# Binding a loop-rich face of a metal-sulfur cluster assembly factor

This site posed a problem of mixed chemistry. Exposed hydrophobic side chains lay among charged residues and open backbone groups, many of them on loops. A binder had to cover the greasy parts while supplying partners for the polar groups it took out of water. The target was a metal-sulfur cluster assembly factor from Bacteroidota, and the binder was a helical miniprotein of 65 residues. All structures and binding effects described here were computed, and however plausible, none was measured.

Target sequence: MEIAFNDPRYSDKAIVLTALHNVMDPELFVNIIDLGLVFNIEFKGERTIVITMTFSTRACPLSDSIKMGVRNVLSMAFPEYEVDIIVVWEPEWNFTMLTPEGRKLLGLDR

Starting binder sequence: DFEYLTLEELRGMSREEARRYFRRYARERARYYAENFGLTPDEARRLRRNMFRGFQAFYERAAAQ

In silico complex, binder last:
Amino acid sequence: MEIAFNDPRYSDKAIVLTALHNVMDPELFVNIIDLGLVFNIEFKGERTIVITMTFSTRACPLSDSIKMGVRNVLSMAFPEYEVDIIVVWEPEWNFTMLTPEGRKLLGLDR
Amino acid sequence: DFEYLTLEELRGMSREEARRYFRRYARERARYYAENFGLTPDEARRLRRNMFRGFQAFYERAAAQ
Repeated sequence: MEIAFNDPRYSDKAIVLTALHNVMDPELFVNIIDLGLVFNIEFKGERTIVITMTFSTRACPLSDSIKMGVRNVLSMAFPEYEVDIIVVWEPEWNFTMLTPEGRKLLGLDR
Repeated sequence: DFEYLTLEELRGMSREEARRYFRRYARERARYYAENFGLTPDEARRLRRNMFRGFQAFYERAAAQ
């Protein structure tokens, strides 16, 4: 995920993006940003952060763990904000969504 | 696909049981990813090992509580 240079919330979204690097996928043990699971970050209204994301699997306990992690790290970075998580299943997650660092962390050469 | 265990189920397993479960889970998931994304045998082995190590660390953390 990239943040547009002219985004009026660029600095805040960059802080969110950095914080989300601390949220680990409990199956692949790589952070959700480097797995490419986060599709959009939006600041809505005065005090709401909206995260649009997917998961590497439809398994319910894994998705709940990741959502909890997202809420935890963002509550630390933006304590007065509410966090809304929008889960999408299209496009389906695949290995082309990994960052170069994510590929390295998974041991993928390509 | 294998179901990911809850913390409660995990705490009810012996270390040996957990190791067997996570070894099988990592194998099945790495096979899935290799088949669906064209991983080389080396890539698939590294992915499997990474997942297994992560599960082991997770189990040890849960058992310490």

In the starting model, the binder's second helix presented Tyr25, Arg29 and Tyr33 to target Glu27, while its third helix ran from target Leu108 to target Phe29. Each mutant was built on the current lead, the best design up to that point, and compared with it.

## The aromatic patch and its neighbours

The first mutant combined Phe37Tyr, Phe55Leu and Ala62Leu, and it was predicted to bind better. Binder Tyr37 kept the phenylalanine's packing against target Asn94 and Phe95, while position 62 made no steady contact in either form. Binder Leu55 gave up target Phe29, kept Glu27, and reached Pro26 and Leu62. Nearby, binder Phe58 settled against target Pro26, Leu62 and Ser65, although binder Tyr4 left Leu62 and binder Arg46 lost its salt bridge to Asp109. The smaller leucine may have let the third helix seat more closely, but no edit could be credited alone. All three were carried forward.

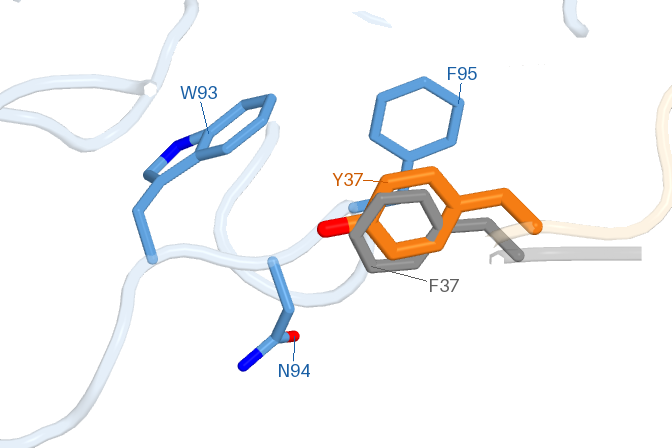
Phe37Tyr beside target Trp93, Asn94 and Phe95, with the old side chain in gray, the new one in orange and target residues in blue. Here and below, any dashes link polar atoms that lie close in one sampled model; the text follows the consensus of the predictions, so the two can differ.

Leu5Phe with Glu43Ile was predicted to impair binding severely, and no reliable complex emerged. Binder Leu5 had only grazed target Pro61. Binder Glu43 had rested on target Leu108, and in the starting model had also paired with Arg110. Isoleucine may have suited this charged edge poorly, though the new phenylalanine could also have been responsible. Neither edit was kept.

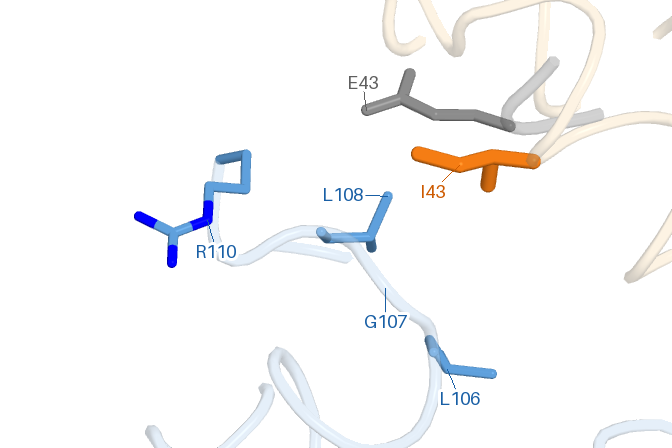
Glu43Ile with target Leu106, Gly107, Leu108 and Arg110.

Tyr33Ala, made alone, was predicted to be strongly deleterious and left the binder without a dependable placement. The tyrosine had hydrogen-bonded to target Glu27 while its ring packed against target Leu28, Trp93 and Phe95. Alanine could do neither job, which suggested that this one side chain tied the acidic loop to the aromatic patch. Tyr33 stayed.

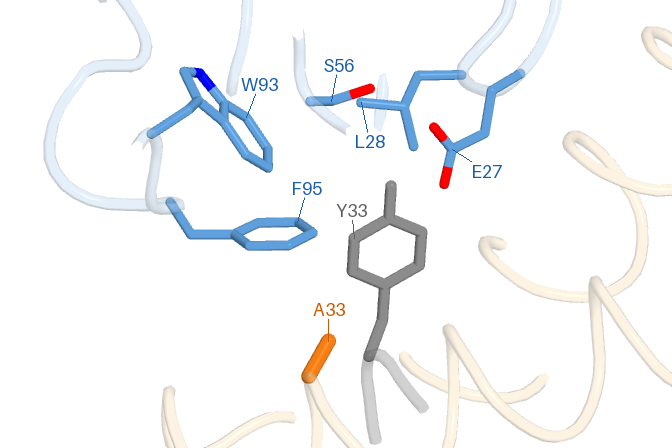
Tyr33Ala among target Glu27, Leu28, Ser56, Trp93 and Phe95.

## Around target Phe29 and Pro61

Predicted affinity increased with Leu7Ser and Ala57Ile. Binder Leu7 had merely brushed target Pro61 and Asp64, and serine still brushed Pro61, so little contact was sacrificed. Binder Ala57 had lacked a steady partner, whereas isoleucine reached the ring of target Phe29. Binder Asn50 also came against that ring, and binder Tyr25 gained a hydrogen bond to target Thr57. Better burial of Phe29 was a reasonable explanation, although the edits were not separated. This mutant became the current lead.

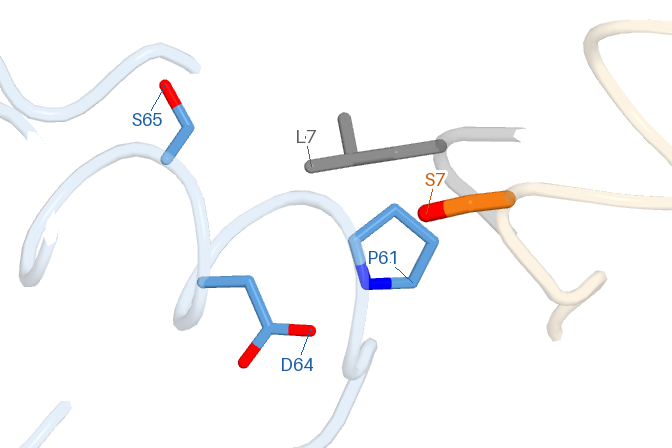
Leu7Ser near target Pro61, Asp64 and Ser65.

The mutant carrying Thr6Phe and Leu10Met was predicted to bind much more weakly. Binder Leu10 had packed on target Pro61, but methionine held no steady contact, and binder Phe6 only skimmed target Leu62. Binder Tyr4 lost target Ala59, and binder Tyr25 lost Thr57 and Leu62. A new hydrogen bond from binder Tyr37 to the backbone of target Trp93 apparently could not offset this loosening around the binder's N-terminus. Both edits were dropped.

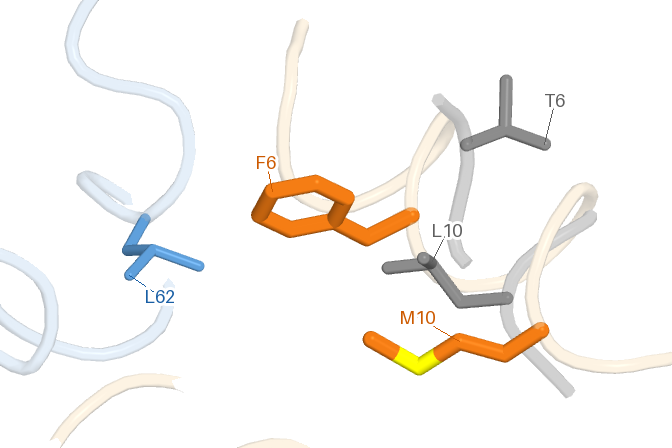
Thr6Phe and Leu10Met near target Leu62, with the old binder laid onto the new pose.

Together, Tyr4Met, Thr6Ser and Asn50Leu were predicted to be neutral. Binder Met4 extended the tyrosine's contact with target Ala59 to Pro61 and Leu62, while position 6 stayed marginal. Binder Leu50 kept target Phe29 and added Leu106, but could not reproduce the asparagine's hydrogen bond to the Leu28 backbone. Binder Tyr25 also lost its hydrogen bonds to target Glu27 and Thr57 and its packing on Leu62. Hydrophobic gains seemed to balance these losses, and the current lead was retained.

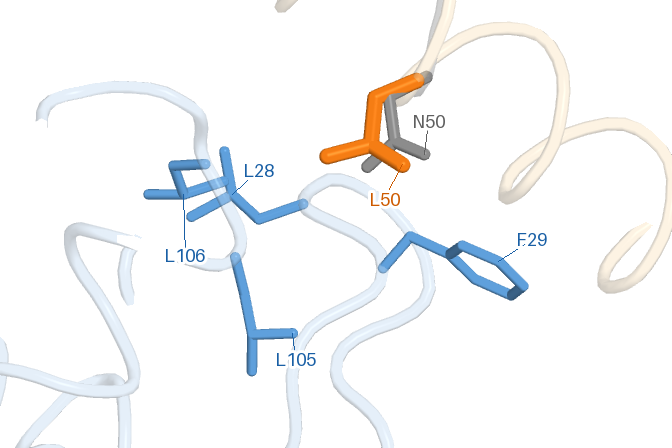
Asn50Leu with target Leu28, Phe29, Leu105 and Leu106.

Arg46Met plus Phe58Ile was predicted to bind far worse, with no convincing docked arrangement. Binder Arg46 had donated a hydrogen bond to the backbone of target Gly107, which methionine could not replace. Binder Phe58 had spanned target Pro26, Pro61, Leu62 and Ser65, a surface probably too broad for isoleucine. Either loss might have mattered, and the pair was discarded.

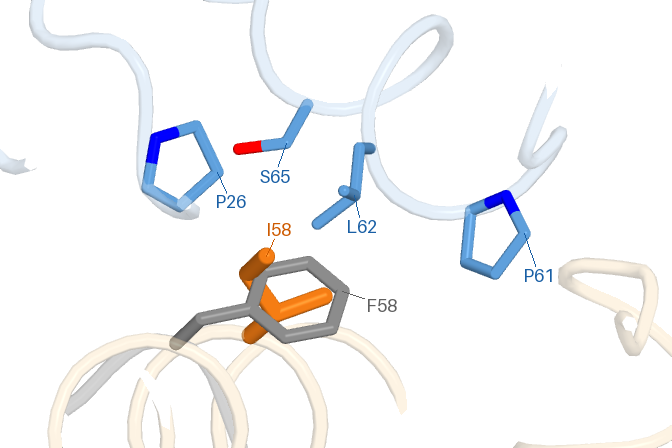
Phe58Ile against target Pro26, Pro61, Leu62 and Ser65.

## The target's C-terminal edge

Predicted affinity was essentially unchanged by Tyr32Phe, Arg46Lys and Leu47Met. Binder position 32 lost only a faint contact with target Glu92, and binder Lys46 let go of Gly107. Binder Met47 packed on target Phe95, whereas leucine had only brushed Leu28 and Leu106. Elsewhere, the backbone of binder Gly38 bonded to target Arg110, while binder Leu39 and Met51 lost Phe95 and Leu28, respectively. The Gly107 bond thus looked dispensable here, casting more suspicion on Phe58Ile in the preceding mutant. These edits were not adopted.

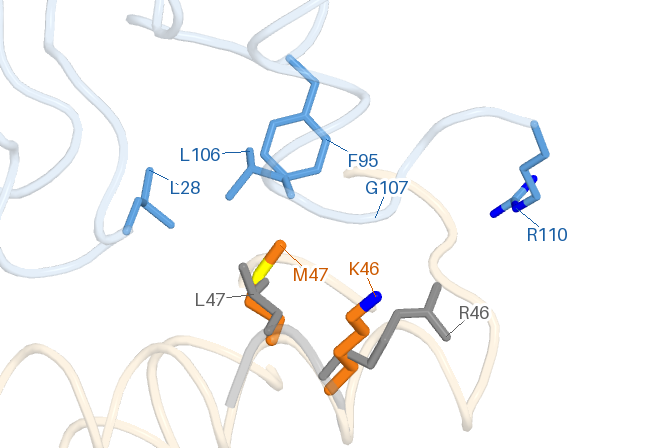
Leu47Met and Arg46Lys with target Leu28, Phe95, Leu106, Gly107 and Arg110.

Glu43Lys and Gly54Asn were jointly predicted to impair binding. Binder Lys43 exchanged packing on target Leu108 for a hydrogen bond to the Gly107 backbone, and binder Arg46 lost its own bond to that residue. Binder Asn54 packed on target Phe29, which glycine had hardly reached, but binder Asn50 lost its bond to Leu28 and binder Leu39 left Phe95. The new side chains may have displaced existing interactions more than they added to them. The current lead stood.

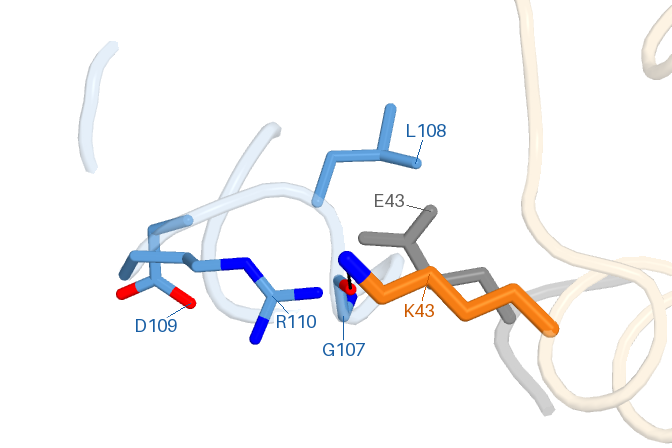
Glu43Lys near target Gly107, Leu108, Asp109 and Arg110.

The single edit Leu47Ile was predicted to be beneficial. In place of leucine's glancing contacts, isoleucine packed against both target Phe95 and Leu106, whereas the earlier methionine had engaged only Phe95. Since leucine and isoleucine are isomers, the gain probably came from the position of the branch. Binder Glu43 also reached target Asp109 and bonded to its backbone, despite bringing like charges close, while binder Met51 left Leu28. Ile47 joined the current lead.

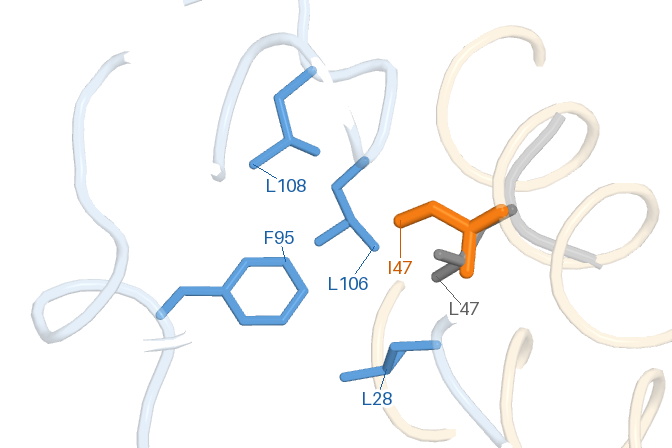
Leu47Ile among target Leu28, Phe95, Leu106 and Leu108.

## The Glu27 loop and its flanks

With Ser7Leu, Arg29Lys and Asn50Ile, predicted affinity decreased. The restored binder Leu7 packed on target Pro61. Binder Lys29 kept the salt bridge to target Glu27, but lost arginine's packing there and its hydrogen bond to the Ser56 backbone. Binder Ile50 packed on target Leu28 and Leu106, giving up Phe29 and the backbone bond to Leu28. Binder Tyr33 also left Leu28, and binder Glu43 shifted from target Asp109 to Arg110. Charge alone may have been insufficient at position 29, where a guanidinium group could serve two partners. None of the edits was kept.

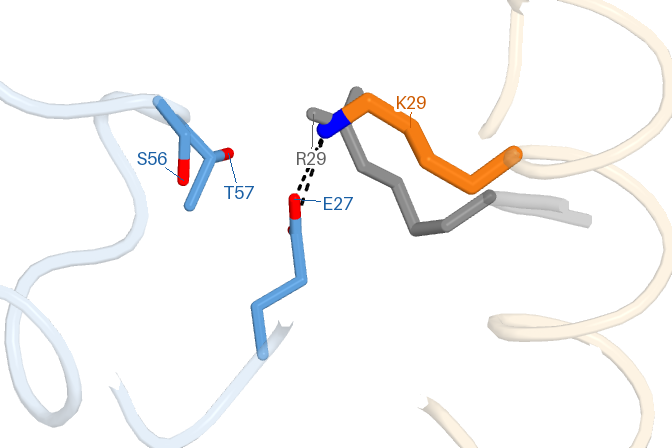
Arg29Lys with target Glu27, Ser56 and Thr57.

Arg53Lys was predicted to leave binding about the same. Both binder side chains packed against target Phe29, and no other contact changed. A long, positively charged side chain of either kind appeared adequate beside this ring, and the current lead kept its arginine.

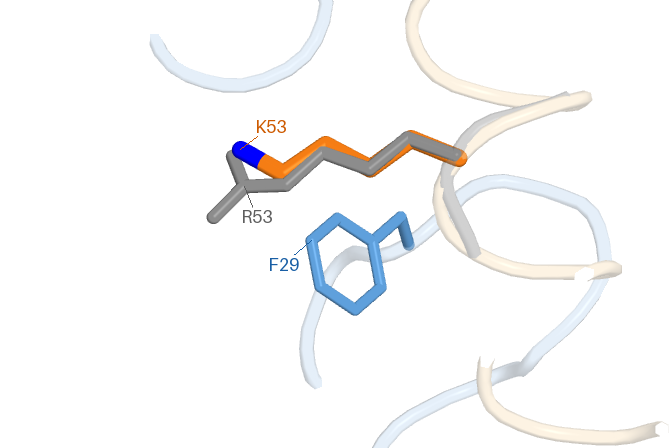
Arg53Lys beside target Phe29.

Tyr4Met, this time with Leu5Lys, was again predicted to be neutral. Binder Met4 once more covered target Ala59, Pro61 and Leu62, while Lys5, like leucine, scarcely met Pro61. Binder Met51 regained target Leu28, but binder Tyr25 lost Thr57 and Leu62, and binder Arg29 stopped packing on Glu27. Both Met4 mutants thus cost Tyr25 contacts, suggesting competition for the same patch. The edits were set aside.

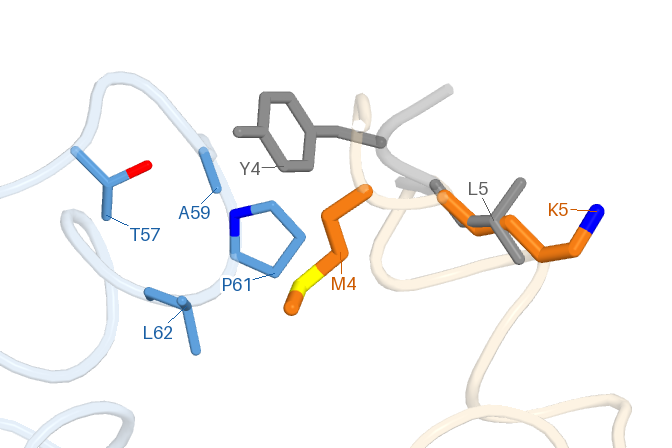
Tyr4Met and Leu5Lys near target Thr57, Ala59, Pro61 and Leu62.

Pairing Arg29Lys with Glu43Asn was predicted to be highly deleterious. Binder Lys29 again retained only the salt bridge to target Glu27. Binder Asn43 still packed on target Leu108 but no longer reached Asp109, and a salt bridge from binder Arg46 to Asp109 also disappeared. Removing the repulsion between acids brought no evident rescue, perhaps because two separate polar attachments weakened together. The current lead was unchanged.

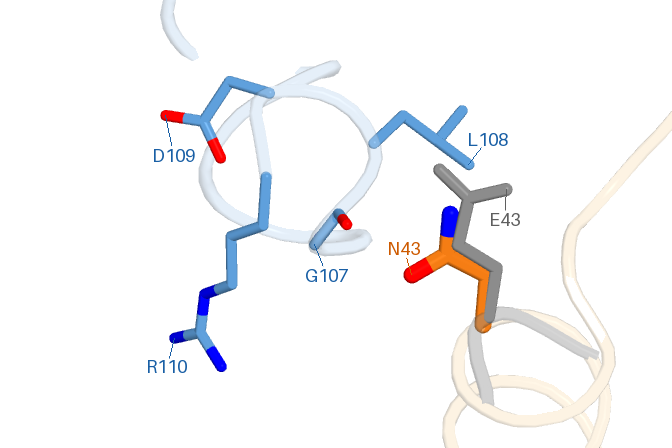
Glu43Asn with target Gly107, Leu108, Asp109 and Arg110.

The mutant bearing Arg29Asn, Met51His and Arg53Trp was predicted to bind far more weakly, and its position on the target was uncertain. Binder Arg29 and Met51 had both lain against target Glu27, and binder Arg53 against target Phe29. Short, neutral asparagine could not preserve the salt bridge, while histidine and tryptophan brought rigid rings where flexible chains had been. Their individual effects remained unresolved, and none was carried forward.

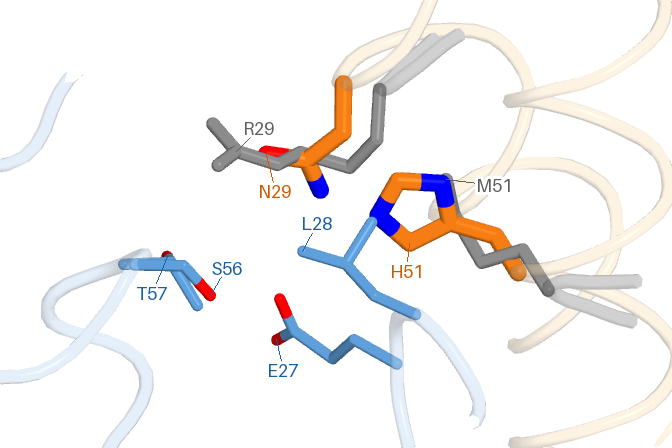
Met51His and Arg29Asn near target Glu27, Leu28, Ser56 and Thr57.

Predicted affinity fell sharply with Tyr4Glu and Tyr37Gly. Binder Glu4 lost the tyrosine's contact with target Ala59. Binder Gly37 barely reached target Phe95, where the ring had covered both it and Asn94, and glycine may also have destabilized the helix. Binder Glu43 and Arg46 lost their hold on target Asp109. New contacts from binder Leu39 to Leu108 and binder Met51 to Leu28 apparently did not compensate, and both edits were rejected.

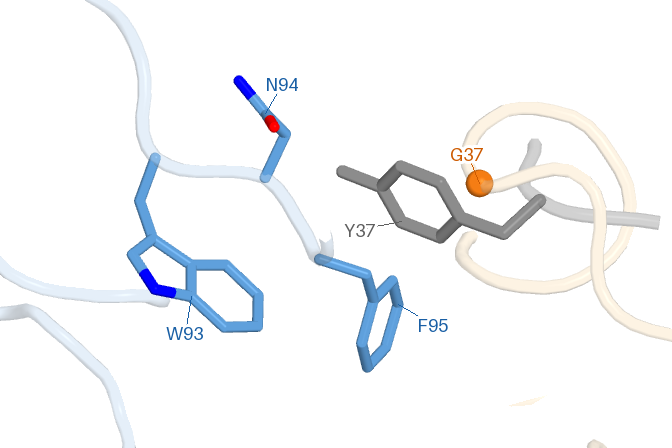
Tyr37Gly beside target Trp93, Asn94 and Phe95.

## The interface as a whole

The best design was the lead established by Leu47Ile, which also carried Leu7Ser, Phe37Tyr, Phe55Leu, Ala57Ile and Ala62Leu. It was predicted to bind far better than the starting design, with a confidently modelled interface.

Final binder sequence: DFEYLTSEELRGMSREEARRYFRRYARERARYYAENYGLTPDEARRIRRNMFRGLQIFYERLAAQ

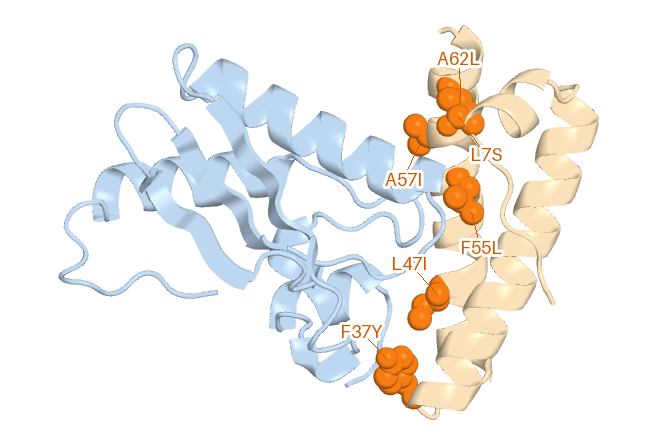
The whole final complex, with the target in pale blue, the binder in pale orange and side chains that differ from the start as orange spheres.

The predictions favored surrounding target Glu27 with side chains that both packed and made polar bonds: binder Tyr25, Arg29 and Tyr33. Around target Phe95, they favored an aromatic ring at binder position 37 and isoleucine at 47. Binder Leu10, Leu55 and Phe58 supplied hydrophobic cover for the patch formed by target Pro26, Pro61 and Leu62, while binder Ile57 covered target Phe29. Only Tyr33 and Ile47 had their importance isolated by single edits, so the other preferences were less certain.

The predictions argued against shrinking the rings at binder positions 33, 37 and 58, and every mutant that replaced binder Arg29 or Glu43 fared worse, always alongside other edits. There was more latitude for methionine at binder position 4 and lysine at 53. Extra hydrophobic contact brought no predicted gain in the mutants where it came at the expense of existing hydrogen bonds.